# A nanobody against a DUF4410 domain protein, one substitution at a time

An aspartate on one of the target's helices was the landmark of this site. In the starting complex it was hydrogen-bonded to the nanobody's CDR2, right beside a hydrophobic patch covered by CDR3. The target was a DUF4410 domain-containing protein from Betaproteobacteria, and the binder a 124-residue nanobody (VHH). All structures were models, and every effect on binding was predicted from their interfaces rather than measured.

Target sequence: MKKNICLMLVMLLAVAGCETMPKQTKSALELQSIQSKEFETSKKVAFAAVLSVLQDVGYTVLSANLDTGLITAKSPTKAGFQLFVGQTMEDIKATAFIEEIVTNRAKVRINLVSSKETSSGHGMKGGYEMPIETPEIYQDIFAKVQQGIFVRKNTQ

Starting nanobody: QVQLVESGGGLVQAGGSLRLSCAASRRLSDTYAVAWFRQAPGKEREFVAKISWITGSTTYGDSVKGRFTISRDNAEYLVYLQMDSLKPEDTAVYYCAASKSFLGFDSSGFYDYWGQGTQVTVSS

A model of the two together, with the target as the first chain:
Amino acid sequence: MKKNICLMLVMLLAVAGCETMPKQTKSALELQSIQSKEFETSKKVAFAAVLSVLQDVGYTVLSANLDTGLITAKSPTKAGFQLFVGQTMEDIKATAFIEEIVTNRAKVRINLVSSKETSSGHGMKGGYEMPIETPEIYQDIFAKVQQGIFVRKNTQ
Amino acid sequence: QVQLVESGGGLVQAGGSLRLSCAASRRLSDTYAVAWFRQAPGKEREFVAKISWITGSTTYGDSVKGRFTISRDNAEYLVYLQMDSLKPEDTAVYYCAASKSFLGFDSSGFYDYWGQGTQVTVSS
């Protein structure tokens, strides 16, 4: 009867080893720094540019309110499979906050959270959410936002 | 509608170098990122490197950082992967992929266009 116990222990260890979560490595202040940028424009123009960028990259806008300066959006969901974990569903949730600091100067903060859910064929479920800490991702978004601001300022 | 074709794979001794190329059927100006992934037999597909088409910034997987360099041509049809200090564990099929979304960088599921792959074999 010890063979069945050993097989179950090996399977449990393999499953546990496959569910390692990524680690957040940046402080809240560091993360806020890479997630924020100021633009030489009005709140209205910055808000429109951010909204347009999220739509252009294929996000579904869940809410947008110019008065509060808040936008929420979600990426398409990716379905997949991981060995020893089962089915996976991944998306990215975006929250943007746009405020006018002074006349013709808008601050944009974009918070991106990677969400992953797992489901085995045996009813086991897991998951995690982690902020995206890659500065290049935020730099790319802000480059698109700046481009969108430029286009809007030069359209008559 | 973009077709990607990898080339430059082959057999090389450990410590050697190879340069992979990814040729696009159309100018890549409408994509947001181009990446290399690799898959060894019996293993999951692994992120290798990405170049942003927006800023030109690059990102590398931990196992290749400092040894591999991703770059692109000025005409926006080619992406290169220079692989230096190759190890037997770099043996894999290497895939070029392009994304219409810059937000899926390390996850293969957020890449829309894929090449057929090119084999790289590193012998001891």

Numbering runs sequentially along each chain and follows no antibody scheme. The aspartate was target D140, and its hydrogen-bond partners were binder S52 and T55. In CDR3, F102, L103 and F105 lay across the patch formed by target V57, Y59, I137 and I141. Further along that loop, S107 and F110 met the target's strands around K78, E90 and D91. Each variant was made from the best design so far, called the reference, and compared with it.

## 1. L103→W

Once L103→W was introduced in CDR3, the predicted interaction weakened. The leucine had rested against target V57, Y59 and I141. Tryptophan kept V57 and Y59 and reached P76 and I92, but let go of I141. The indole was probably too bulky to settle where leucine sat, so its wider reach brought no benefit. The starting design remained the reference.

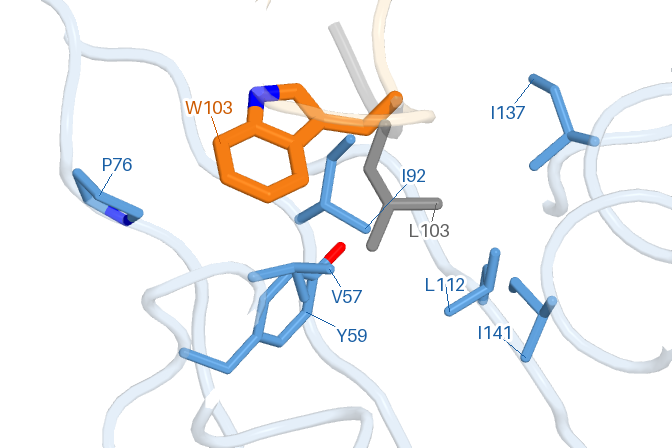
L103→W among target V57, Y59, P76, I92 and I141, with the old side chain gray, the new one orange and target residues blue. Only one of the repeated predictions is pictured each time, with dashes for its possible hydrogen bonds; the discussion ignores those that don't recur across predictions.

## 2. T58→K

Next came T58→K in CDR2, and predicted affinity worsened. The threonine had only grazed target E136. A lysine might have paired with that carboxylate, but it found no lasting partner. Meanwhile CDR3 shifted its contacts: F102 picked up target Y59, and L103 gained I92 while losing I141. The cost may have come from this altered seating, and the lysine was dropped.

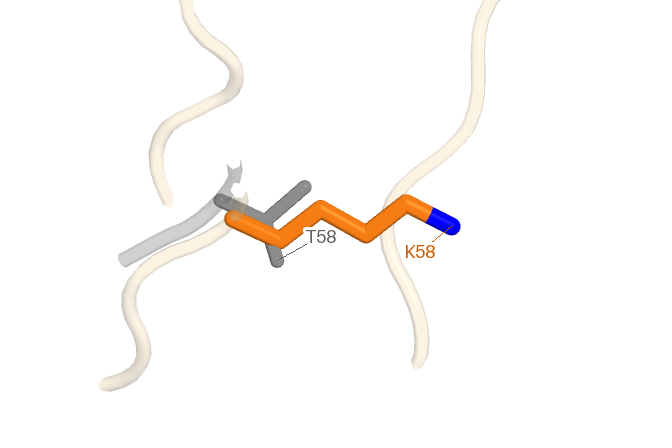
T58→K, with no target residue close enough to be drawn.

## 3. S107→T

With the reference as the baseline, S107→T in CDR3 lowered predicted affinity sharply. The serine had hydrogen-bonded to target E90, whereas the variant could not be placed on the target with confidence. Threonine keeps the hydroxyl, so the likely trouble was its extra methyl group, which could crowd the loop or turn the hydroxyl away. Serine stayed.

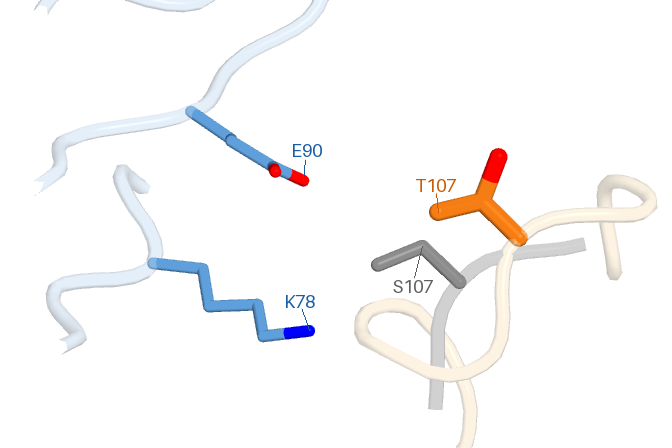
S107→T near target K78 and E90.

## 4. Y32→M

The model indicated that Y32→M in CDR1 greatly weakened the interface. The tyrosine had no persistent contact with the target. Methionine did reach target V57, but binder L103 again lost I141. These small changes hardly explain so large a drop, though the ring may have been supporting the neighbouring loops. The substitution was not kept.

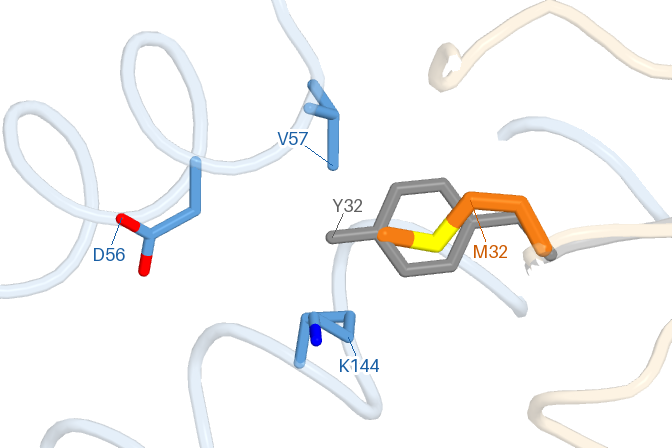
Y32→M near target D56, V57 and K144.

## 5. S52→N

Predicted binding after S52→N in CDR2 was much weaker. The serine had donated a hydrogen bond to target D140, and with asparagine the model found no reliable binding mode. An amide can also donate to a carboxylate, but it is larger and presents its donor further out. The loop seemed to need a short hydroxyl here, and serine was retained.

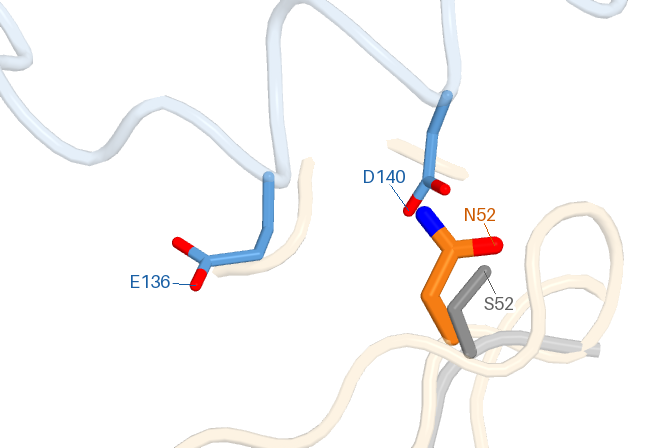
S52→N laid onto the earlier design's pose, beside target E136 and D140.

## 6. G109→A

G109→A, within CDR3, favored binding in the prediction. Glycine had only brushed target K78, while alanine packed against it, presumably using its methyl group on the aliphatic part of the lysine. Framework residue E44 also gained a contact with target L83. Alanine allows fewer backbone conformations than glycine, so it may have steadied the loop as well. This variant became the reference.

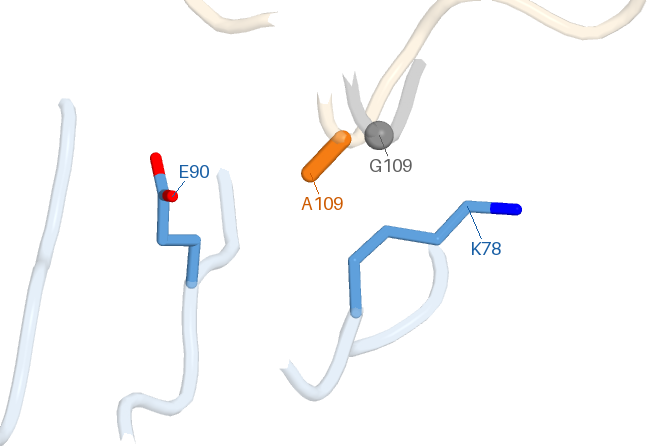
G109→A next to target K78 and E90.

## 7. F110→L

Once F110→L was made in CDR3, the modelled interaction weakened drastically. The phenylalanine had lain against target K78, E90, D91 and I92, and leucine left the complex without a dependable pose. Although most of those target residues are charged, their carbon atoms and backbone can offer a bed for a flat ring. Leucine apparently could not cover it, and F110 stayed.

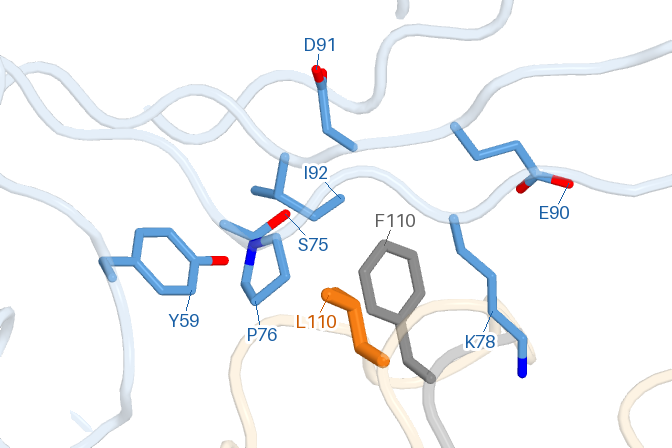
F110→L among target P76, K78, E90, D91 and I92.

## 8. L103→S

The next substitution was L103→S, and predicted affinity fell a long way. In the current reference, the leucine contacted target Y59 and I141. With serine, no convincing complex emerged. A small polar side chain would leave this hydrophobic surface poorly covered. Taken with the tryptophan result, this suggested that the position needed nonpolar bulk of moderate size, and leucine was kept.

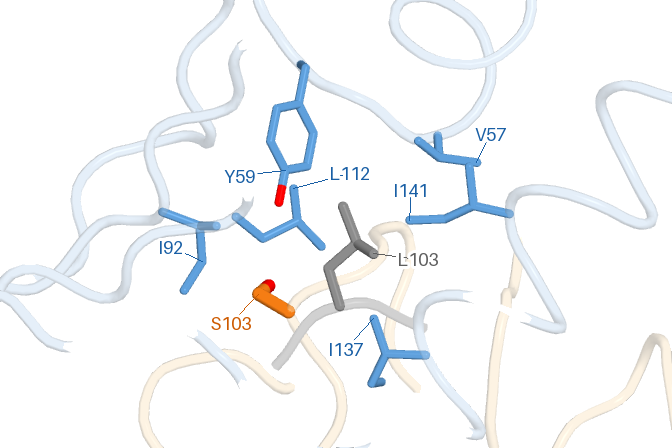
L103→S facing target V57, Y59, I92 and I141.

## 9. F110→V

Relative to the reference, F110→V greatly lowered predicted affinity. The ring's contacts with target K78, E90, D91 and I92 gave way to an uncertain placement of the whole nanobody. Valine is shorter than leucine and branches next to the backbone, so it would span even less of this surface. Both aliphatic replacements pointed to a need for the ring's area and shape, and the reference was unchanged.

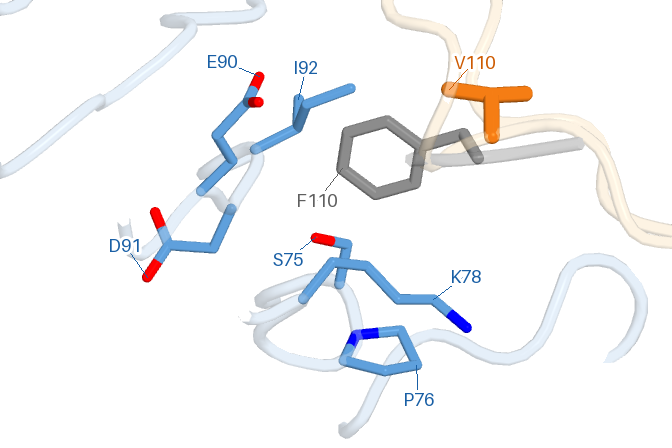
F110→V laid onto the earlier design's pose, near target K78, E90, D91 and I92.

## 10. S107→L

According to the model, S107→L weakened the interface severely. The hydrogen bond to target E90 disappeared, and leucine only skimmed E90, I92 and S114 of the target. Binder E44 also lost its packing against target Q82 and L83 and its hydrogen bond to the L83 backbone. As with threonine, extra bulk seemed unwelcome, and here it may have displaced this whole edge of the interface. Serine was again retained.

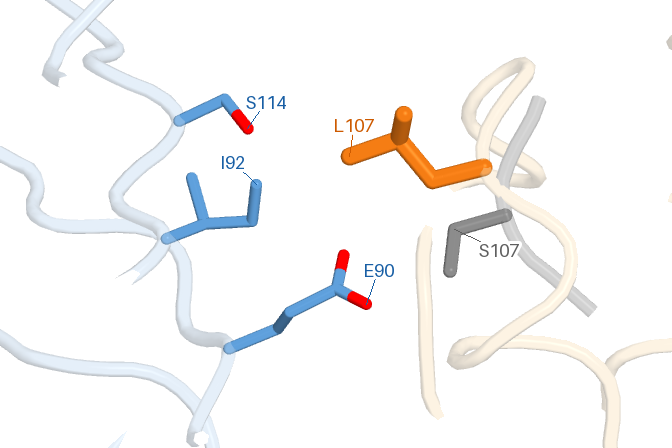
S107→L near target E90, I92 and S114.

## 11. K50→S

Binding after K50→S in CDR2 was predicted to be far weaker. The lysine had made only glancing contact with target I137 and D140, yet the serine variant had no well-defined pose. Such light contact does not account for the loss. A positive charge near D140 may have mattered, or the long side chain may have helped organize the binder's own loops. K50 stayed.

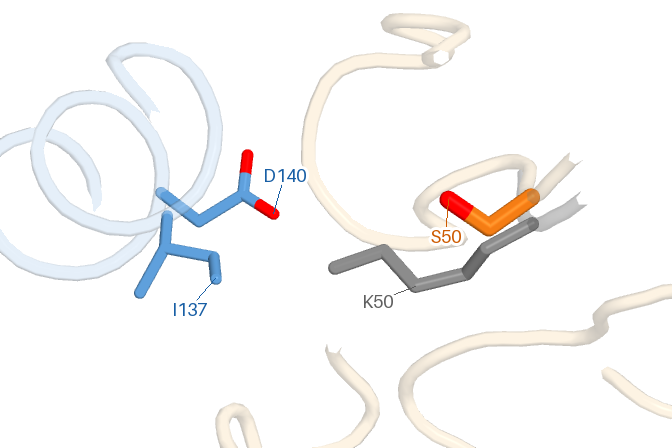
K50→S near target I137 and D140.

## 12. T59→I

T59→I, in the CDR2 part of the binding surface, was predicted to favor binding. The threonine had been at the margin of contact with target T134 and E136. Isoleucine packed against both and also reached I137, which binder F105 already contacted. It keeps threonine's β-branching but is longer and nonpolar, so it plausibly extended the hydrophobic cover over the start of this helix. The new reference carried A109 and I59.

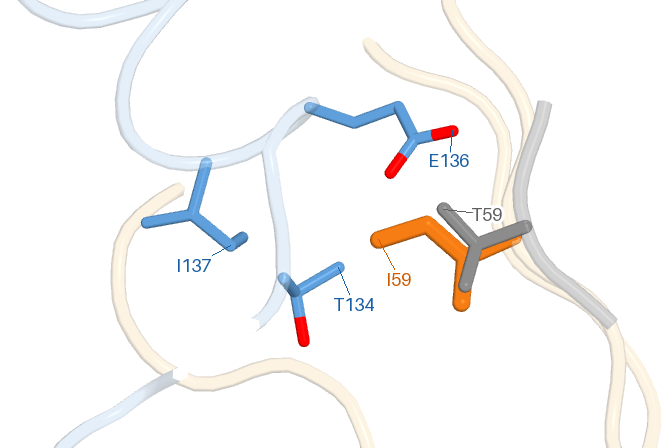
T59→I against target T134, E136 and I137.

## 13. K50→E

Once K50→E was introduced, the computed interaction became much weaker. The lysine's light touch on target I137 and D140 was again replaced by a complex the model could not settle on. Glutamate would bring a negative charge near D140, but neutral serine had also fared badly, so repulsion could not be the whole explanation. The lysine itself appeared to contribute, and it was kept.

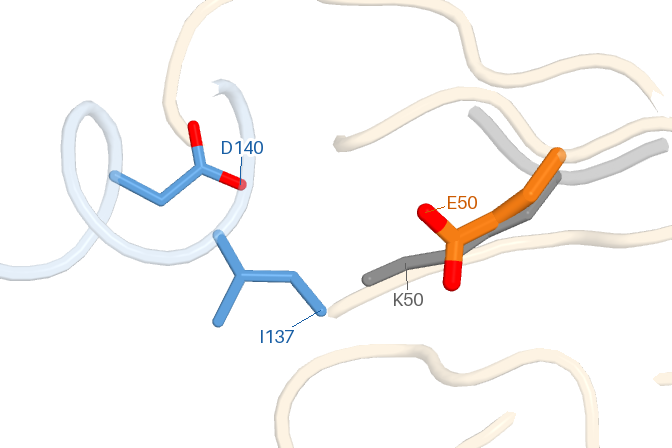
K50→E near target I137 and D140.

## 14. K100→E

Then came K100→E in CDR3, and predicted affinity improved. Neither lysine nor glutamate made a sustained contact with the target, so the contacts do not explain the gain. Reversing the charge might have eased longer-range repulsion from target lysines such as K78 and K144, or altered the loop's preferred shape. E100 joined A109 and I59 in the reference.

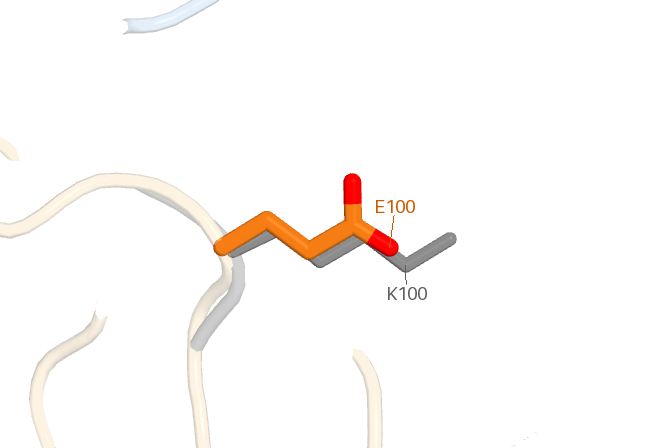
K100→E, with no target residue near enough to be shown.

## 15. F102→K

Measured against the reference in the model, F102→K in CDR3 lowered predicted affinity steeply. The phenylalanine had packed against target V57, D140 and I141, bridging the site's helices. The lysine variant had no trustworthy pose. Any attraction to D140 was presumably outweighed by losing the ring and bringing a charge onto nonpolar surface. F102 stayed.

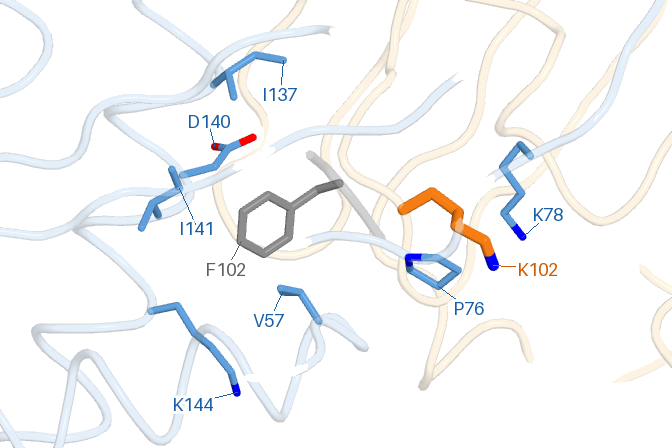
F102→K laid onto the earlier design's pose, among target V57, D140, I141 and K144.

## 16. L103→K

The model had L103→K weakening the interface by a wide margin. Leucine had covered target V57, Y59 and I141, whereas lysine ended up close to the like charge of target K78. In CDR1, D30 lost its packing and salt bridge with target K144, and T31 lost target D56. New contacts from binder Y32 to target V57 and from F105 to target T134 did not compensate. Repulsion probably added to the loss of the nonpolar fit that had set leucine apart from tryptophan and serine. The reference stood.

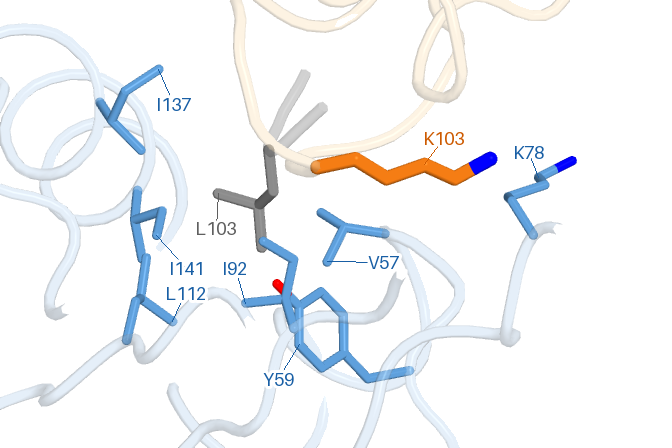
L103→K among target V57, Y59, K78 and I141.

## The final design and what the target wants

The best design was variant 14, which combined T59→I, K100→E and G109→A. It was predicted to bind far better than the starting nanobody, and its interface was modelled with confidence.

Final nanobody: QVQLVESGGGLVQAGGSLRLSCAASRRLSDTYAVAWFRQAPGKEREFVAKISWITGSTIYGDSVKGRFTISRDNAEYLVYLQMDSLKPEDTAVYYCAASESFLGFDSSAFYDYWGQGTQVTVSS

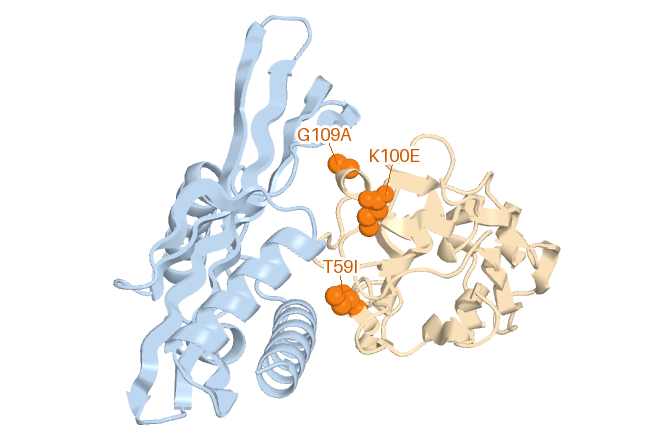
The whole final complex, with the target pale blue, the binder pale orange and the side chains that differ from the start as orange spheres.

The predictions favored a hydrophobic core supplied by CDR3. Binder F102 and L103 covered target V57 and I141, with L103 also on Y59, while F105 lay on I137 and F110 on the surface from K78 to I92. Aromatic rings were preferred at 102 and 110, and a medium-sized aliphatic side chain at 103.

Around that core, the target's carboxylates were met by small hydroxyl groups: binder S52, T55 and S57 at D140, and S107 at E90. The final model also paired binder D30 with target K144 and D112 with K78, and placed E44 against Q82 and L83, although none of those binder positions was varied.

The predicted gains came from modest nonpolar additions where contact had been marginal, at binder 59 and 109, and from glutamate at 100 for reasons that remained unclear. The predictions argued against enlarging S52 or S107, shrinking F110, changing the size or polarity of L103, and putting lysine at 58, 102 or 103. They also favored keeping Y32 and K50, which mattered far more than their sparse contacts suggested.